User: The target is the UPF0122 protein KHZ95_06145 from Eubacteriales, and the binder is an antibody Fv. How does the starting design sit?

Target: MDKIYHITLLLDFYGELLTEKQRSVMSSYYFDDYSLNEIAEEHSITRQAVQDMIKRTEKLLNQYEEKLMLVDKYLNRKNKVDMALNEIDALINEGNDKLLQVRSLVSGILD

Starting design: VH: QVQLQHSGGGLEQPGGSLRISCAASGFTFSDDTMSWVRQAPGKGLQWVSTISPSRRGTHYADSVRGRFTVSRDTSKNMVYLQMNSLRVEDTALYYCVKIYGFILFWGQGTLVTVSS VL: DIQMTQSPATLSVSPGETVTLSCRASQSVASVLAWYRHKAGQAPMILVSGASIRASGAPARFSGSGYGTEFTLTITSLQSEDFAVYYCLQSYDPPLTFGQGTKVEVK

Computed backbone of the complex, before any changes:
């Protein structure tokens, strides 16, 4: 997992704790891949102000995660589910079709 | 258990080309990040290149940018490093490093030797 | 680039002791932090990844902890094979960066 993917998860879990402007700037940068200059133009602020807001918001999101660990817990569950599905798929490929229902239940843990 | 199998190393002349590869066995992950790291004789580890599923795509160390190309075949769970315009200082043991979630998997490496 | 700083540089201890090694990142790497052991003439051995998850094949005496910028590796009951150099590395934001190492040596 790289920083971009991690920040998108932090935004998914904690985005409602941000101001609308923080959420808009972070979404433009991390989801929509806008440059700092493009975001600055859109919000009528300087490139440096955009960069500073992104840095402060990243720090805030990491402070929430350090206390709550919601993303870390999700990724640990996802890793375990992915490992289980990999083993189940191997058995299905060997012809054990009874595992199709088990696969559906296991994949649903992350919903 | 994930294991990383390297191939494609060997001896090459300066200016030559070589492609090394890394295959993951065990788990198949479509969303992982893969990095190439190398260790020259008597030196520490040096980052070479990263390929990730994020929109940032590929990244290269300055020493290899323009000469090396990292790529992946997700259907085969393979990562490649195409090394062109090889130099003597590229001589190293090359490792692939796979990152999924927070978990890191490390290959055993393949030797690339560049000499006249 | 994220700078990784290890302490101490060298640790002189006896077999059977418990030791704690430290690694500090210049900015948050979340939990994307690994520890490896390196012995001369051998490939690096991953001991811990995800800050606290013991790698497959790593002895149970190794444990890691930390989040963000501060991380530790603890080795309980040191064995003869544990006298080596230990490194942390972050793979959160390219380039991957490595600590300078902590040498654990016999007293």

Advisor: All structures and outcomes here come from computation, not experiment. Numbering is sequential along each chain, heavy (HC) and light (LC).

The binder gathers around the target's N-terminus. HC Gly101 pairs backbones with target Met1, HC Phe102 packs against Met1, His6, Asp72 and Leu75, and LC Ala30 and Tyr92 also meet His6. Farther out, HC Arg55 rests on target Asp33, and LC Tyr67 lies along the helix bearing Asn62, Glu65 and Glu66.

User: In which direction does HC F102G push predicted binding?

Advisor: Downward. The ring in CDR-H3 packs against target Met1, His6, Asp72 and Leu75, whereas glycine only grazes Tyr5. Losing that nonpolar bulk is the likely cost, so Phe102 stays.

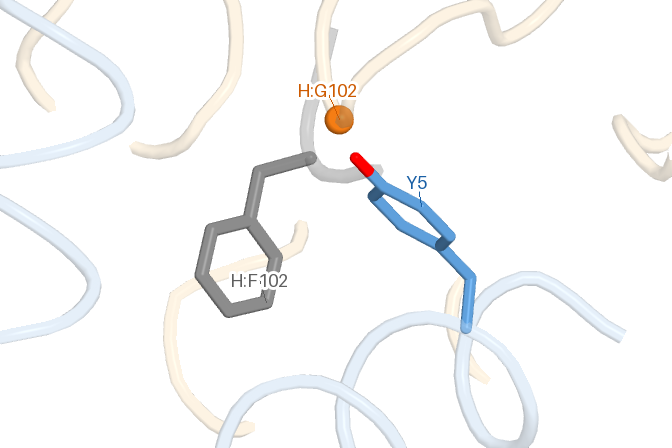
HC F102G near target Tyr5, with the old binder overlaid on the new pose, the old side chain gray, the new orange and target residues blue. Only one of the repeated predictions is pictured each time, with dashes for its possible hydrogen bonds; the text counts only contacts that most of the models share.

User: Do HC F27L, LC S31P and LC S91R together sacrifice predicted binding strength?

Advisor: Yes, heavily, and the mutant is dropped. HC Phe27 has no stable contact, LC Ser31 brushes target Met69 and Asp72, and LC Ser91 brushes Met1. The mutant cannot be placed reliably, and no single mutation can be blamed.

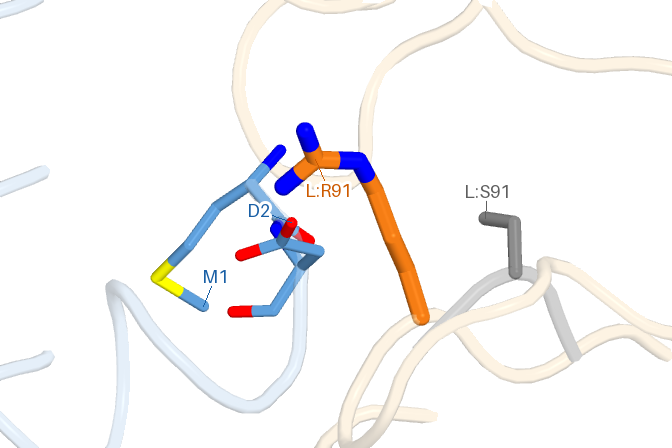
LC S91R, overlaid on the earlier pose, with target Met1 and Asp2.

User: What would you expect from HC G101M?

Advisor: Expect roughly unchanged binding. Glycine's backbone hydrogen bond with target Met1 gives way to methionine packing against Tyr5, perhaps an even trade. The starting design is kept.

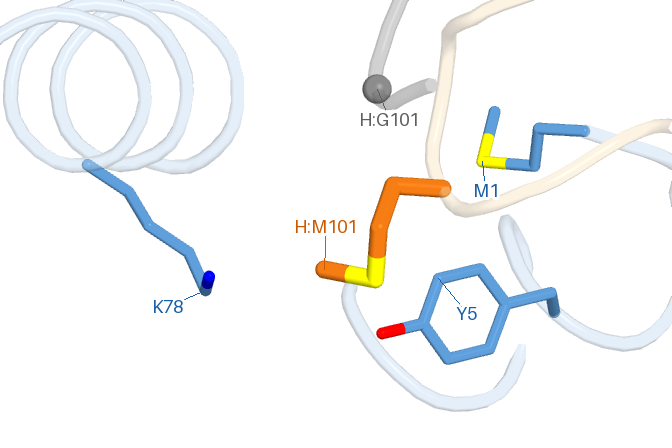
HC G101M with target Met1, Tyr5 and Lys78.

User: What happens when the binder carries LC S31D?

Advisor: Predicted binding deteriorates sharply, and no dependable pose emerges. This CDR-L1 serine sits beside target Met69 and Asp72, so an added negative charge may be repelled. Serine stays.

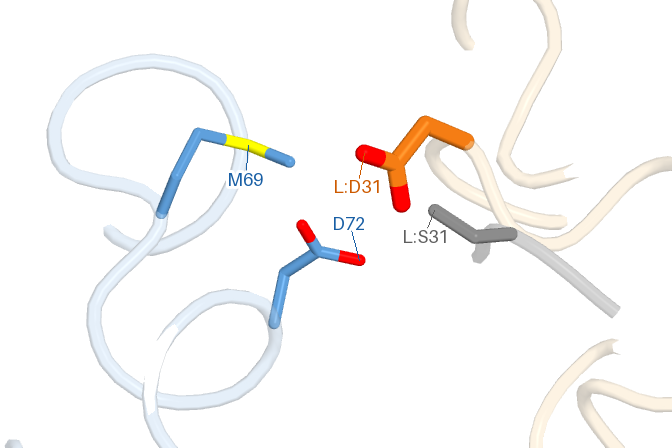
LC S31D, overlaid on the earlier pose, with target Met69 and Asp72.

User: Which way does LC D93E push binding?

Advisor: Upward, in the prediction. Aspartate in CDR-L3 hardly reaches target Lys3, while glutamate forms a salt bridge with it, plausibly thanks to its extra carbon. LC Pro94 also settles against Met1. This becomes the best design so far.

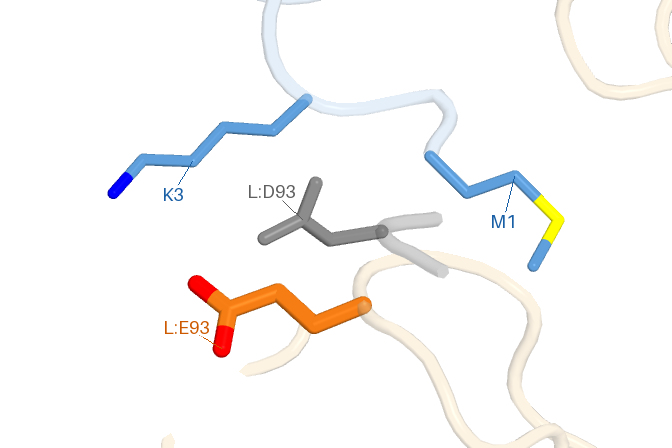
LC D93E with target Met1 and Lys3.

User: Do HC F102L, I103A and L104I together sacrifice predicted strength?

Advisor: No, it improves, and all three are carried forward. Phe102, by now against target Tyr5, His6 and Leu75, becomes a leucine against Met1, Tyr5 and Leu75. Position 103 makes no lasting contact either way, and Ile104 newly brushes Met1. Other contacts rearrange, with LC Val32 gaining Met1 and LC Pro94 losing it. Leucine plausibly suits this nonpolar patch, but the credit belongs to the set.

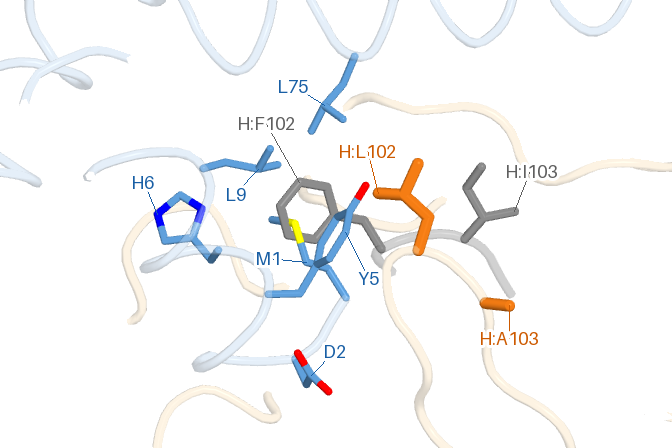
HC F102L and I103A with target Met1, Tyr5, His6 and Leu75.

User: What would you expect if LC A30G were applied?

Advisor: Expect much weaker binding. Alanine's methyl rests on target His6, and glycine loses that contact. The pose shifts, taking HC Leu102 and LC Val32 off Met1, although HC Tyr100 gains hydrogen bonds to Lys78 and Asp82. The methyl may brace the interface or stiffen CDR-L1, and it is retained.

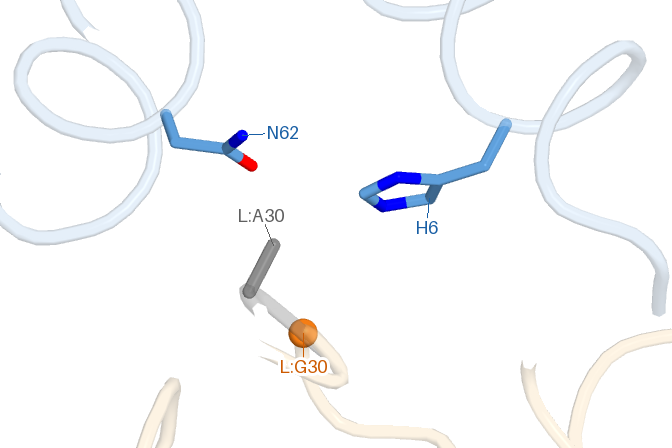
LC A30G with target His6 and Asn62.

User: What happens with HC G101N?

Advisor: Binding probably stays level. Asparagine keeps the backbone bond with target Met1, packs against Leu75 and hydrogen-bonds to Asn79. But the pose moves, and HC Ile99 and LC Val32 leave Met1. Gains and losses seem to cancel, so glycine remains.

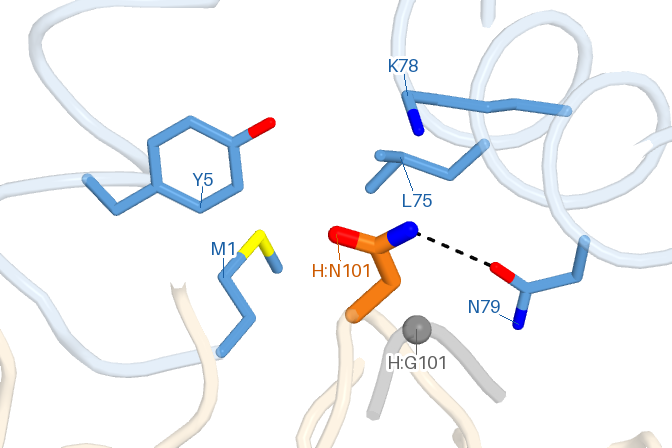
HC G101N with target Met1, Leu75 and Asn79, the old binder overlaid on the new pose.

User: In which direction does LC P94D push binding?

Advisor: Upward, as modelled, making this the best design so far. Neither residue holds a steady contact with the target. LC Ser49 gains a hydrogen bond to the backbone of target Met1 while HC Gly101 loses its own. The contacts do not explain the gain.

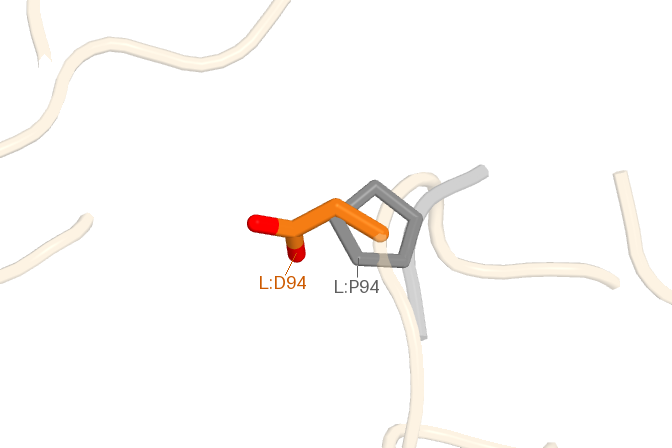
LC P94D, with no target residue close enough to draw.

User: Does HC I99N sacrifice predicted strength?

Advisor: Yes, and it is set aside. Isoleucine packs against target Met1 and Asp2, while asparagine keeps only Asp2. A polar amide is presumably a poorer partner for methionine's greasy side chain.

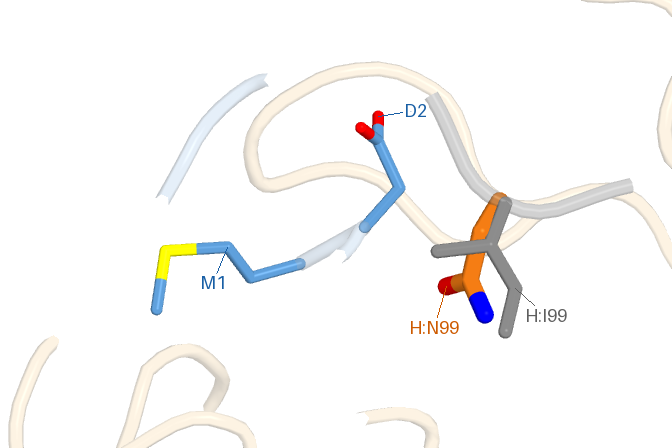
HC I99N with target Met1 and Asp2.

User: What would you expect from HC L102I with LC S31T and I53M?

Advisor: Expect far weaker binding. HC position 102 keeps target Met1 but loses Leu75. LC position 53 keeps Leu75 and Asn76 but loses Asn79, and LC Thr31 skims Met1 as well as the His6 that serine skims. LC Ser49 also loses its bond to Met1. Poorer packing along the Leu75 helix may contribute, though the mutations cannot be separated. None is kept.

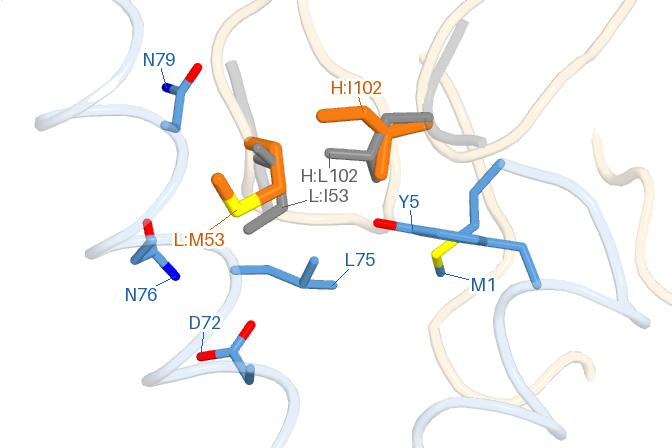
LC I53M and HC L102I with target Met1, Leu75, Asn76 and Asn79.

User: What happens when the binder carries HC Y100K?

Advisor: Predicted binding stays level. Tyrosine and lysine both only graze target Asp2, so the positive charge finds no salt bridge. Tyrosine stays.

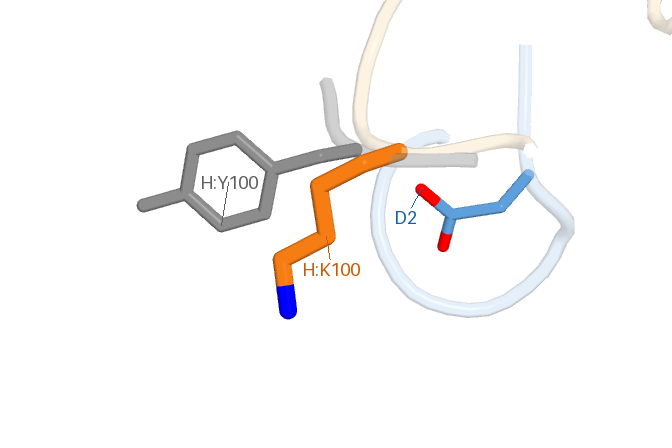
HC Y100K with target Asp2.

User: Which way does HC R56Y push binding?

Advisor: Nowhere; the prediction stays put. This CDR-H2 position swaps a salt bridge with target Asp33 for a hydrogen bond to Tyr29, and HC Arg55 loses its bonds to Asp33 and Glu38. The new bond may compensate, or those links may count for little. Arginine stays.

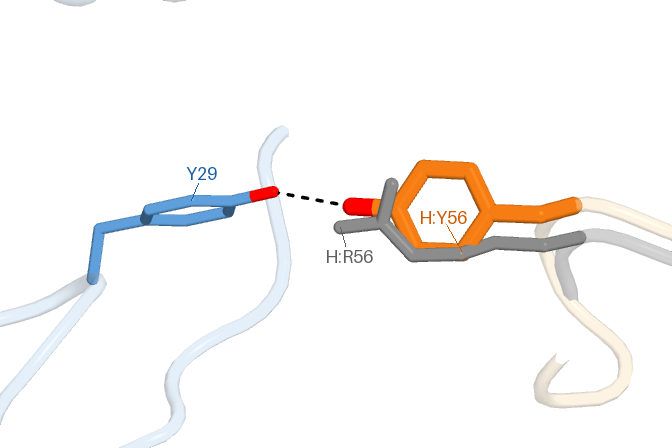
HC R56Y with target Tyr29, the old binder overlaid on the new pose.

User: Do HC P53M, HC R56A and LC S91N together sacrifice predicted strength?

Advisor: Yes, a great deal, so they are dropped. HC position 53 has no stable contact either way. HC Ala56 gives up the salt bridge with target Asp33, and HC Arg55 loses its bonds to Asp33 and Glu38. LC Asn91 still bonds to Met1's backbone, now through its own backbone. This mutant alone cannot show which change matters.

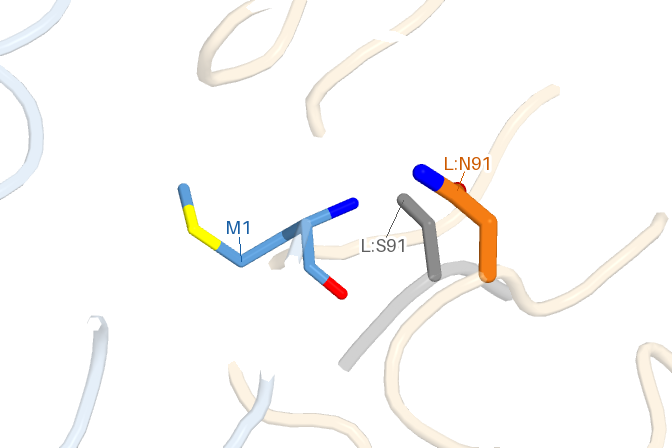
LC S91N with target Met1, the old binder overlaid on the new pose.

User: What would you expect from HC P53M alone?

Advisor: Expect roughly unchanged binding, so proline stays. Neither residue engages the target, yet HC Arg55 again loses its bonds to target Asp33 and Glu38. The preceding drop therefore probably involves HC R56A, LC S91N or the combination.

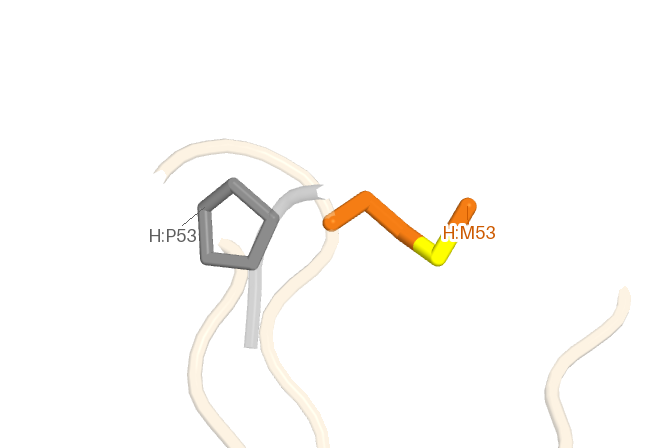
HC P53M, with the old binder overlaid on the new pose and no target residue close enough to draw.

User: Which design comes out best?

Advisor: The one carrying HC F102L, I103A and L104I with LC D93E and P94D. It is predicted to bind far better than the start, with a confidently modelled interface.

Final design: VH: QVQLQHSGGGLEQPGGSLRISCAASGFTFSDDTMSWVRQAPGKGLQWVSTISPSRRGTHYADSVRGRFTVSRDTSKNMVYLQMNSLRVEDTALYYCVKIYGLAIFWGQGTLVTVSS VL: DIQMTQSPATLSVSPGETVTLSCRASQSVASVLAWYRHKAGQAPMILVSGASIRASGAPARFSGSGYGTEFTLTITSLQSEDFAVYYCLQSYEDPLTFGQGTKVEVK

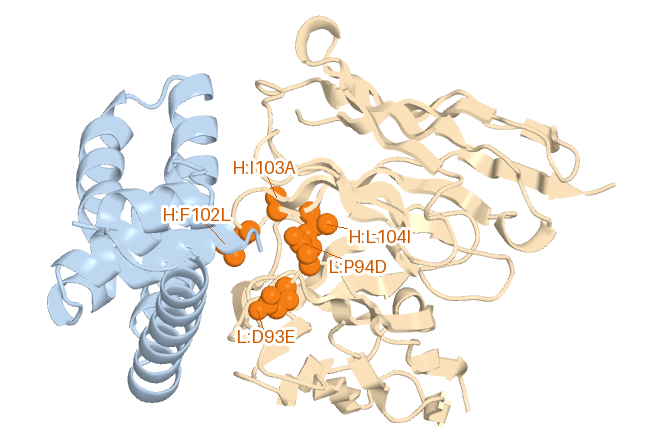
The final complex, with the target pale blue, the binder pale orange and side chains that differ from the start as orange spheres.

User: What does this target want from a binder?

Advisor: The predictions favor nonpolar side chains around target Met1, His6 and Leu75: HC Ile99 and Leu102, with LC Ala30, Val32 and Ile53. LC Ser49 and Ser91 hydrogen-bond to Met1's backbone, while LC Tyr67 and Tyr92 combine ring packing with hydrogen bonds to target Asn62, though neither tyrosine is varied.

Acidic residues are favored at LC 93 and 94, for uncertain reasons: in the final model, Glu93 lacks its Lys3 salt bridge and lies near the like-charged target Glu58. HC 53, 56, 100 and 101 tolerate the single substitutions tried, without gain.

The predictions argue against glycine at HC 102 or LC 30, asparagine at HC 99, and a negative charge at LC 31, near target Asp72.